# Side-chain changes in a minibinder against FadE20_2

Target, bacterial FadE20_2: MAVPAENLLGQEGMGFIYLMQNLPQERISIAIMAAAGMESVLEQTLQYAKERKAFGRSIGSFQNSRFLLAELATEATVVRIMVDEFIKLHLAGKLTAEQAAMAKWYATEKQVYLNDRCLQLHGGYGYMREYPVARAYLDSRVQTIYGGTTEIMKEIIGRGLGV

Starting binder: ESYAFSFLRRAILTFLKIARNAKNKEKVRDFLETFLDDSRVFIKAHYSGKDGDSDSDYTLNKEEVQELYDIMEEIERLIQ

Folding the sequences together gives this model.
């Protein structure tokens, strides 16, 4: 799912400046939505894996699928923990621009990774690409651009590290 | 349960926790109101009376929209 385009102002100079002034709050919001998206796709993929069968058993019972789903659950958990902690910092007025950049780029890139792997699991067992995971994957690609690209986020973080 | 509903509900519940845990509601009101506005836009973009049954996995049905609005009303109440 894409961040609604209505949250991004056009290419007018004053509107762009005002958007830049609110970017840390926008970035943590993007990360929150990325975490929610990861959890949603994972839940739907787990249900799919439990219900569908290949070779007389559920897709989820194959060892390579089990290991993949364990990895993806771990990634979603890590993103949730980071996001929840940075929310606490934000509420305390202590979230830095660098931390917001960390949350935004990491969560959105992990969202793309998880959605891609889930999409492949759905398709790898002969099922059509009409499942919602394909739509979620396409939407998540846009998230790595809105609120600043991953490269811009890394630039912000790197400068904060003094390099 | 559609992807749109599952995703937005999870996002809204995260923001509900923010509303509940904020000690200074005035400090978070603008943050949460911005999210509520974005959520309303998302809901309108993914709900149409005409594409419910054929695209239900990616669109919001009437019951889903009502549940989302109910949670959002609780956020609004908490940040008054």
């Amino acid at each position: 799912m894409a961040v609604p385009a209505e949250n991004l102002l056009g290419q007018e100079g004053m509107g762009f400046i005002y958007l830049m002034q609110n970017l840390p709050q926008e970035r943590i919001s993007i990360a929150i939505m990325a975490a929610a998206g990861m959890e949603s796709v994972l839940e739907q993929t787990l249900q799919y894996a439990k219900e569908r069968k290949a070779f007389g058993r559920s897709i989820g019972s194959f060892q390579n699928s089990r290991f993949l789903l364990a990895e993806l659950a771990t990634e979603a958990t890590v993103v949730r923990i980071m996001v929840d902690e940075f929310i606490k910092l934000h509420l305390a007025g202590k979230l830095t621009a660098e931390q917001a950049a960390m949350a935004k780029w990491y969560a959105t890139e992990k969202q793309v990774y998880l959605n891609d792997r889930c999409l492949q699991l759905h398709g790898g067992y002969g099922y059509m690409r009409e499942y919602p995971v394909a739509r979620a994957y396409l939407d998540s690609r846009v998230q790595t651009i809105y609120g600043g690209t991953t490269e811009i986020m890394k630039e912000i973080i790197g400068r904060g590290l003094g390099v | 349960e559609s992807y749109a509903f599952s995703f937005l509900r999870r996002a809204i519940l995260t923001f509900l926790k923010i509303a509940r845990n904020a000690k200074n509601k005035e400090k978070v009101r603008d943050f949460l109101e911005t999210f509520l506005d974005d959520s309303r836009v998302f809901i309108k973009a993914h709900y149409s009376g005409k594409d419910g049954d054929s695209d239900s996995d990616y669109t919001l049905n009437k019951e889903e929209v009502q549940e989302l609005y109910d949670i959002m009303e609780e956020i609004e109440r908490l940040i008054q």

All structures here are computer models, and all outcomes are predicted from them rather than measured.

## Trial 1: alanine in place of Lys27

With alanine in place of Lys27, in the binder's second helix, the design ranks about the same. Neither side chain keeps a consistent contact with the target, although the binder shifts position. The starting design remains the current lead.

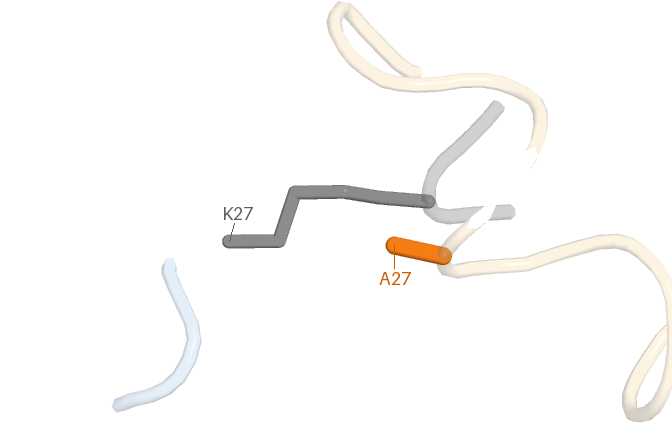
Alanine (orange) in place of binder Lys27 (gray), with no target residue (blue in other close-ups) near enough to draw. The close-ups each come from a single predicted structure, whose polar contacts are dashed; only those that persist from model to model count as bonds in the text.

## Trial 2: isoleucine in place of Phe15

Isoleucine in place of Phe15, in the binder's first helix, is predicted to be harmful. The phenyl ring rests against target Ser29 and Ile32, whereas isoleucine only grazes Ile32. The shorter, branched side chain is still hydrophobic, but it probably cannot cover the same surface. Phe15 stays.

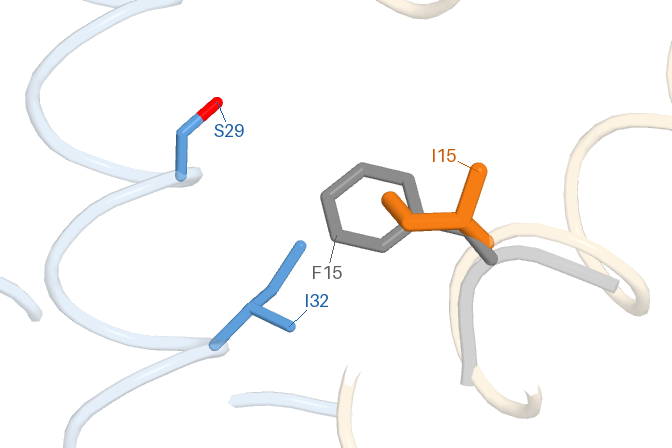
Isoleucine in place of binder Phe15, beside target Ser29 and Ile32.

## Trial 3: asparagine in place of Tyr3

The design ranks lower with asparagine in place of Tyr3, near the start of the binder's first helix. Tyrosine lies against target Ser40, Val41 and Ala136. Asparagine instead hydrogen-bonds to Ser40 and Gln44 and touches Gln44 and Pro132. The new polar bonds apparently do not make up for the lost aromatic packing, and Tyr3 is kept.

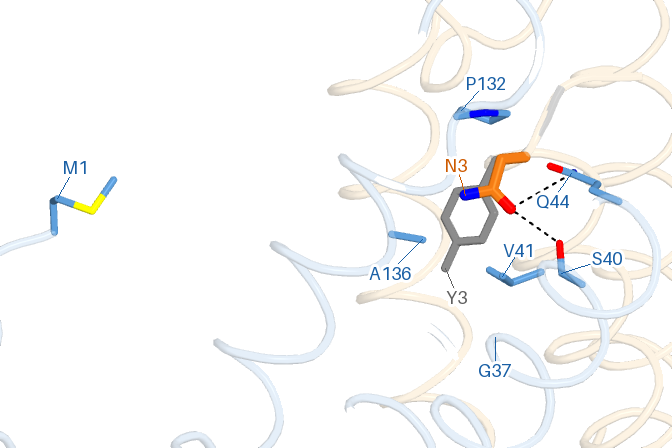
Asparagine in place of binder Tyr3, among target Ser40, Val41, Gln44, Pro132 and Ala136.

## Trial 4: leucine in place of Thr14

Leucine in place of Thr14, in the binder's first helix, has a negative predicted effect. Both residues contact target Ile32, but threonine also hydrogen-bonds to target Arg80, which leucine can only lean against. Losing the hydroxyl may explain the result, as may the added bulk. The change is dropped.

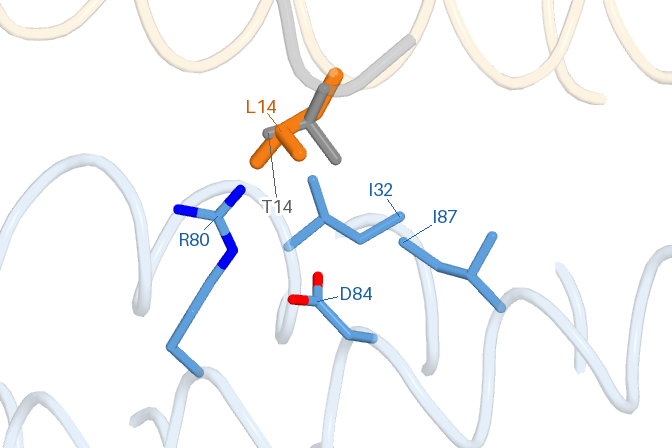
Leucine in place of binder Thr14, near target Ile32 and Arg80.

## Trial 5: methionine in place of Phe15

The modelled interface deteriorates sharply with methionine in place of binder Phe15. Methionine keeps the packing against target Ile32 but loses Ser29. Like isoleucine, it seems a poor substitute for a broad, rigid ring, though the contacts do not explain why it fares worse than isoleucine. Phe15 is retained.

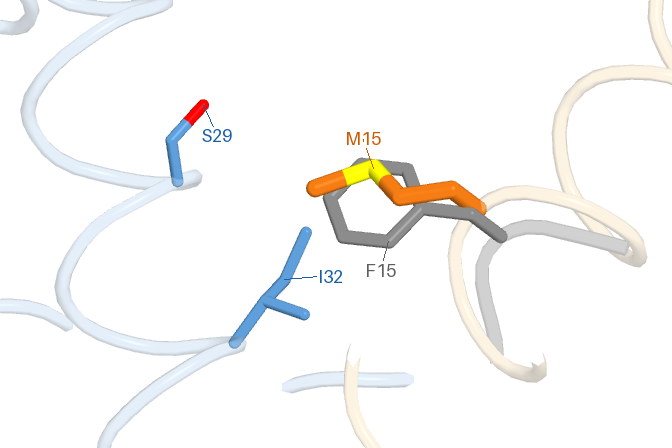
Methionine in place of binder Phe15, beside target Ser29 and Ile32.

## Trial 6: tryptophan in place of Tyr58

Tryptophan in place of Tyr58, in a binder loop, leaves the ranking essentially unchanged. Tyrosine lies against target Arg135 and hydrogen-bonds to Asp139. Tryptophan gives up that bond but covers both Arg135 and Ala136, so wider packing may offset the loss. With no gain, the current lead keeps tyrosine.

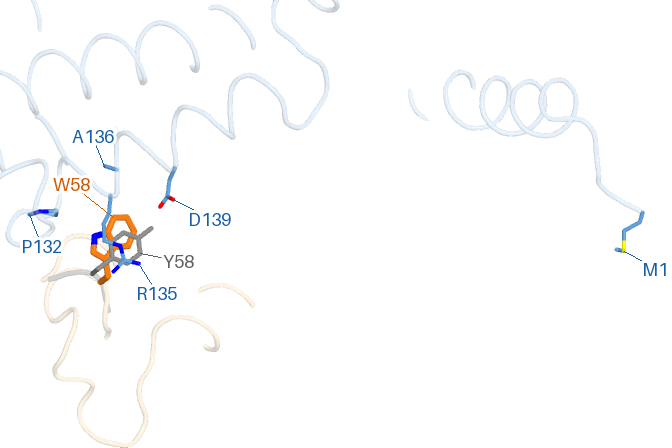
Tryptophan in place of binder Tyr58, near target Arg135, Ala136 and Asp139.

## Trial 7: serine in place of Asp30

With serine in place of Asp30, in the binder's second helix, the design ranks higher and becomes the current lead. Aspartate only brushes target Gln25, and serine has no lasting target contact, so the contacts offer no clear explanation. One possibility is that removing a negative charge helps at a site that includes target Glu26.

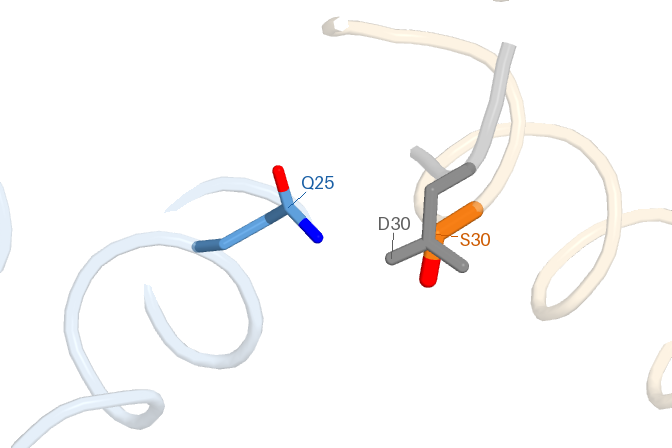
Serine in place of binder Asp30, near target Gln25.

## Trial 8: glutamine in place of Phe7

Glutamine in place of Phe7, in the binder's first helix, is predicted to be helpful and joins Ser30 in the current lead. Glutamine preserves the ring's packing against target Met33, Ala36 and Gly37, and its amide adds a hydrogen bond to the Met33 backbone. Small alanine and glycine residues probably leave this stretch of backbone accessible.

Other contacts move too. Binder Leu8 meets target Met33, binder Ile18 meets target Leu91, and binder Ser30 forms a backbone hydrogen bond with target Gln25. Binder Thr14, Phe15 and Phe35 lose interactions with target Arg80, Ser29 and Met33, respectively.

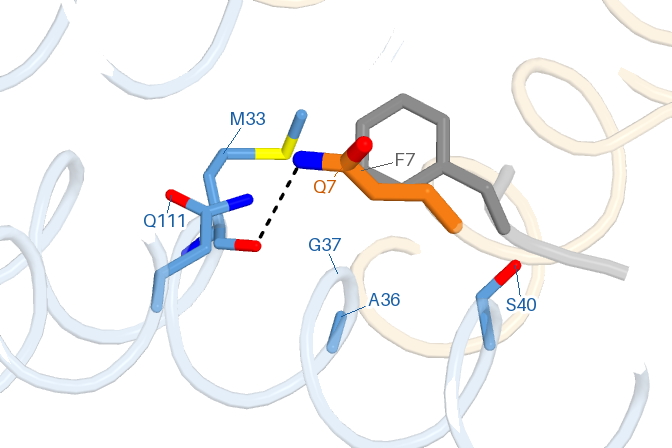
Glutamine in place of binder Phe7, beside target Met33, Ala36 and Gly37.

## Trial 9: lysine in place of Asp38

The modelled interface improves with lysine in place of Asp38, in the binder's second helix. Aspartate puts a negative charge close to target Glu26. Lysine forms a salt bridge with that glutamate and lies along Glu26 and Ser29, plausibly turning repulsion into attraction. The current lead now carries Gln7, Ser30 and Lys38.

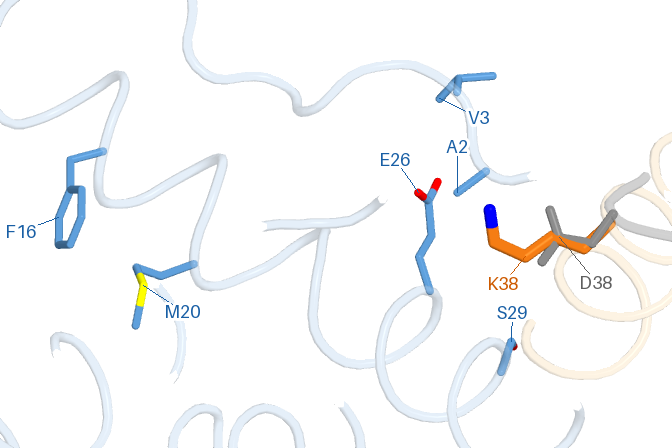
Lysine in place of binder Asp38, near target Glu26 and Ser29.

## Trial 10: alanine in place of Lys27

Alanine in place of binder Lys27, now tried on the updated design, ranks lower. In the current lead, the long lysine side chain rests against target His90 and Leu91, which alanine does not reach. Binder Thr34 also loses its packing against target Gln25. A change that is harmless in the starting design probably costs something here because there is now a contact to lose. Lys27 stays.

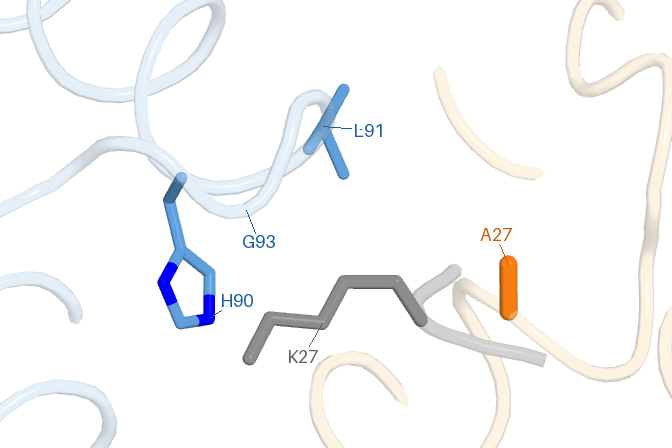
Alanine in place of binder Lys27, near target His90, Leu91 and Gly93.

## Trial 11: phenylalanine in place of His46

The predicted effect of phenylalanine in place of His46, in the binder's second helix, is strongly negative. Histidine hydrogen-bonds to target Asp139, while phenylalanine has no ring nitrogen to offer and merely skims Arg135 and Asp139. Packing between binder Thr34 and target Gln25 also disappears. This charged patch appears to favor a polar partner, and His46 is kept.

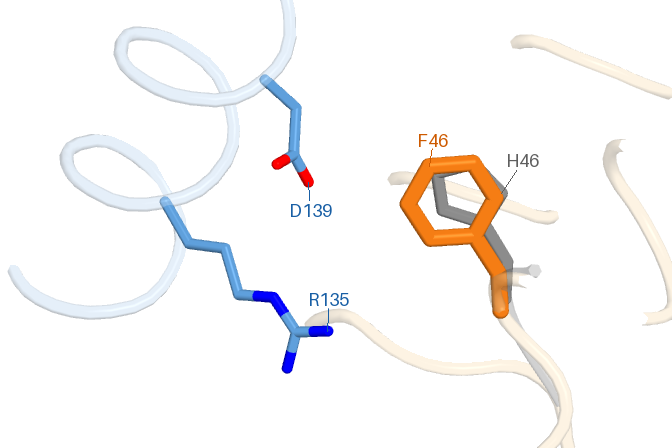
Phenylalanine in place of binder His46, beside target Arg135 and Asp139.

## Trial 12: tyrosine in place of Phe31

Tyrosine in place of Phe31, in the binder's second helix, ranks far lower and is discarded. Phenylalanine nestles among target Gln25, Ile28, Ile32, His90 and Leu91. Tyrosine gains a hydrogen bond to target Ser29 but loses the hydrophobic Ile28, Ile32 and Leu91.

Binder Ser30 and Thr34 also lose their hydrogen bonds to target Gln25, although binder Thr14 and Phe15 regain some packing. Accommodating the hydroxyl probably pulls the ring out of its nonpolar seat.

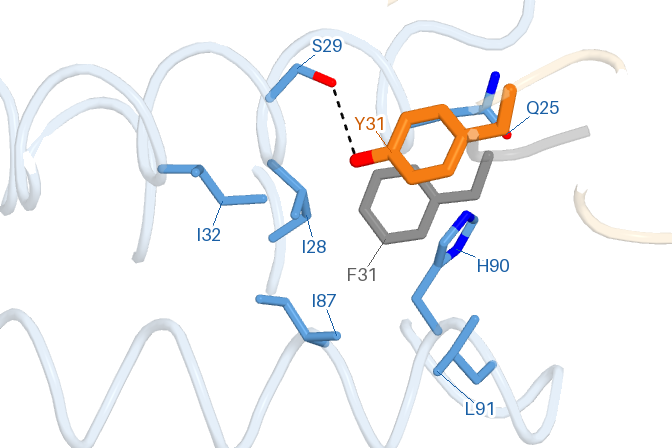
Tyrosine in place of binder Phe31, among target Gln25, Ile28, Ser29, Ile32, His90 and Leu91.

## Trial 13: lysine in place of Arg10

Lysine in place of Arg10, in the binder's first helix, is predicted to be harmless but brings no gain. Both side chains stretch across target Ala36, Glu39 and Ser40 and form a salt bridge with Glu43. Length and positive charge seem to matter more than the exact end group. Arginine remains.

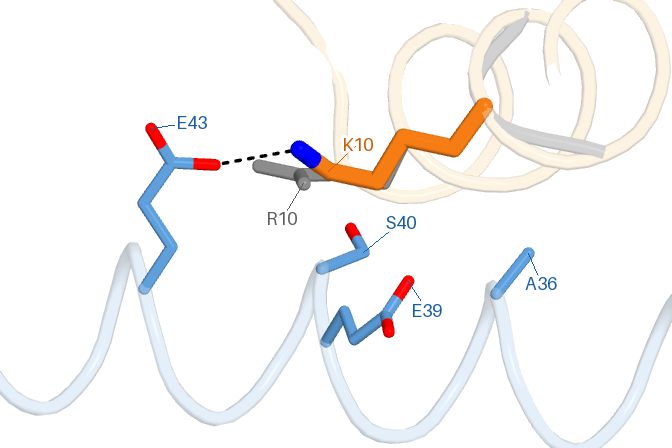
Lysine in place of binder Arg10, beside target Ala36, Glu39, Ser40 and Glu43.

## Trial 14: phenylalanine in place of Tyr58

With phenylalanine in place of binder Tyr58, the modelled interface deteriorates. Tyrosine now contacts target Pro132, Arg135, Ala136 and Asp139 and hydrogen-bonds to Asp139, whereas phenylalanine retains only Arg135. Elsewhere, binder Lys38 loses packing against target Glu26, and binder Thr14 gains it against target Ile32. Unlike the earlier tryptophan, phenylalanine offers no extra surface that might compensate for the missing hydroxyl. Tyr58 stays.

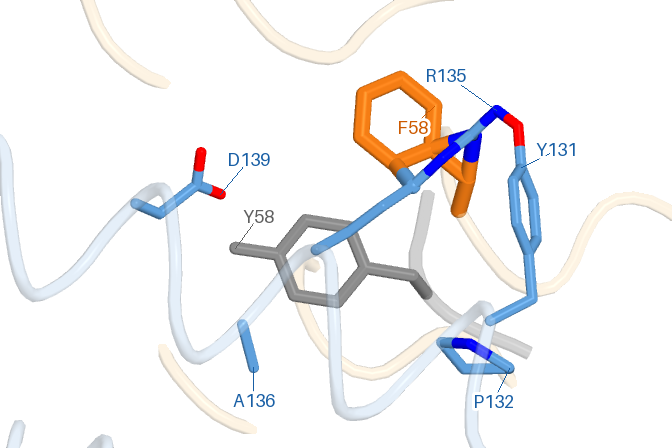
Phenylalanine in place of binder Tyr58, near target Pro132, Arg135, Ala136 and Asp139.

## Trial 15: glutamine in place of Leu8

The predicted effect of glutamine in place of Leu8, in the binder's first helix, is neutral. Leucine's packing against target Met33 fades to a light touch, and binder Gln7 loses its hold on Met33 as well. New contacts may compensate: binder Phe31 reaches target Ile87, and a salt bridge from binder Asp55 to target Arg135 replaces one from binder Asp57 to target Arg129. Leu8 is retained.

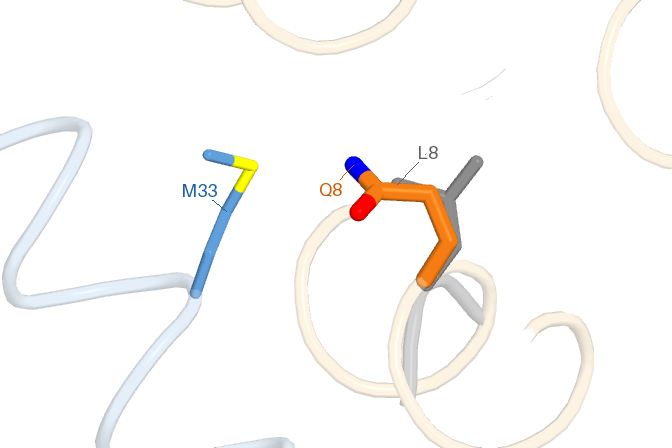
Glutamine in place of binder Leu8, beside target Met33.

## Trial 16: aspartate in place of Asn24

Aspartate in place of Asn24, in a binder loop, ranks about level with the current lead and is not adopted. Either residue only brushes target Leu91, so this peripheral position probably has room for a charge. Some contacts form and others break elsewhere, with little net effect.

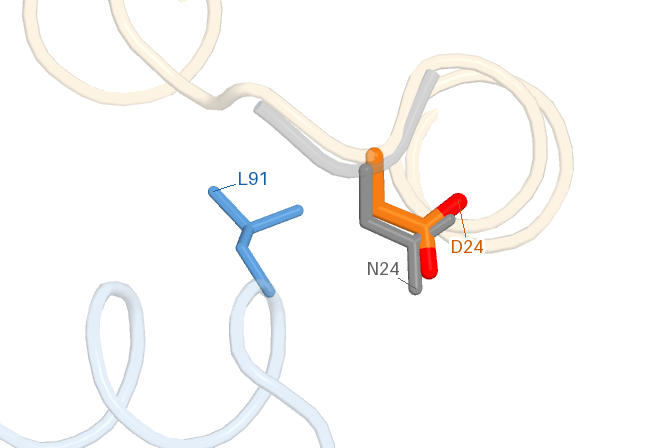
Aspartate in place of binder Asn24, near target Leu91.

## Trial 17: leucine in place of Lys27

Leucine in place of binder Lys27 is predicted to be harmful. Like alanine, it fails to maintain lysine's contact with target His90 and Leu91. This suggests that the position depends more on a long, flexible side chain than on hydrophobicity. Lysine is kept.

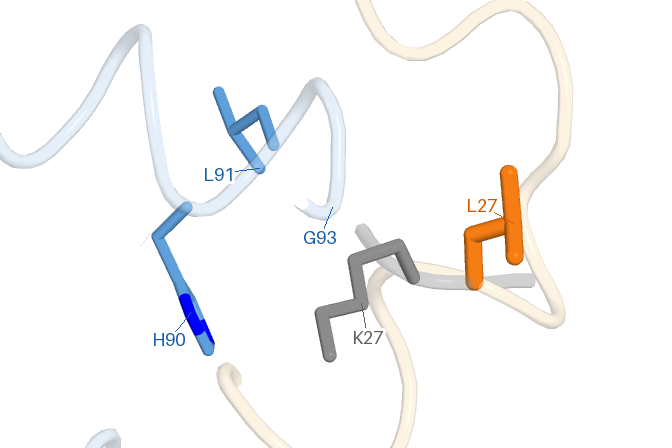
Leucine in place of binder Lys27, near target His90, Leu91 and Gly93.

## Trial 18: lysine in place of Gln7

The design ranks much lower with lysine in place of binder Gln7. Lysine still touches target Ala36 and Gly37 but loses both the packing and the backbone hydrogen bond at Met33. Binder Tyr3 also trades its interactions with target Ser40, Pro132 and Val133 for Ala136. Since losing the Met33 contacts is tolerated in trial 15, the likelier cause is a charge in a snug, largely nonpolar spot, together with the disturbance of Tyr3. Gln7 stays.

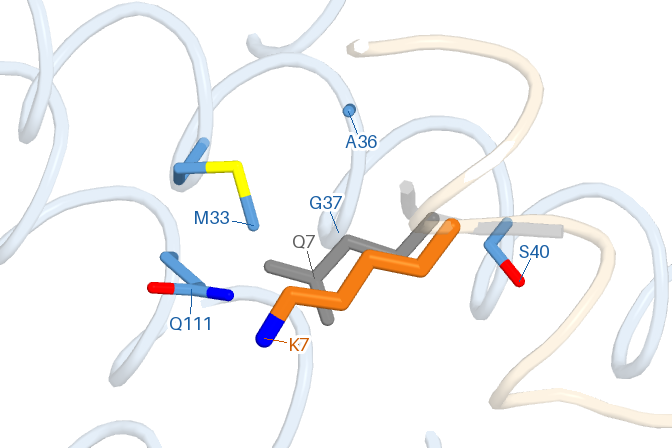
Lysine in place of binder Gln7, beside target Met33, Ala36 and Gly37.

## The final design

The best design has glutamine in place of Phe7, serine in place of Asp30 and lysine in place of Asp38. It ranks far higher than the start, and its interface is predicted with confidence.

Final binder: ESYAFSQLRRAILTFLKIARNAKNKEKVRSFLETFLDKSRVFIKAHYSGKDGDSDSDYTLNKEEVQELYDIMEEIERLIQ

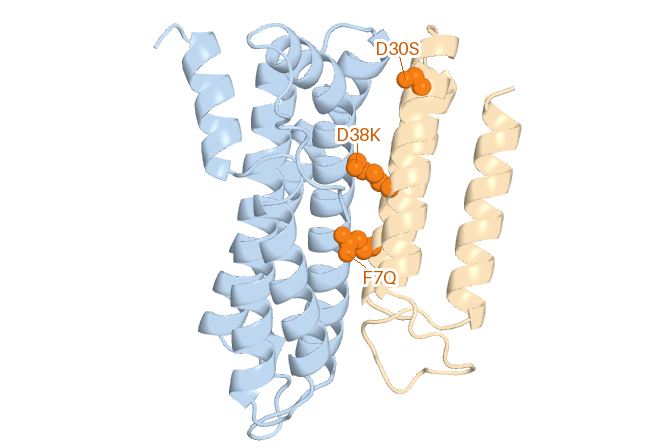
The final complex, with the target pale blue, the binder pale orange and the changed side chains as orange spheres.

## What FadE20_2 wants from a binder

On the binder's first helix, the predictions favor aromatic rings at Tyr3 and Phe15, and a neutral hydrogen-bond donor at position 7, facing the backbone of target Met33. Arginine or lysine at binder position 10 pairs with target Glu43, and the small, polar Thr14 suits target Arg80.

On the second helix, they favor a long lysine at 27, serine over aspartate at 30, and phenylalanine at 31 against the target's hydrophobic Ile28, Ile32 and Leu91. A positive charge at binder position 38 complements target Glu26. Binder His46 and the loop residue Tyr58 supply hydrogen bonds to target Asp139, though tryptophan at 58 does about as well in the starting design.

The predictions argue most strongly against lysine at binder position 7, methionine at 15, tyrosine at 31 and phenylalanine at 46. They also disfavor an acidic residue facing target Glu26, a shorter side chain at 27 once that position engages the target, and hydrogen bonds gained at the expense of good aromatic packing.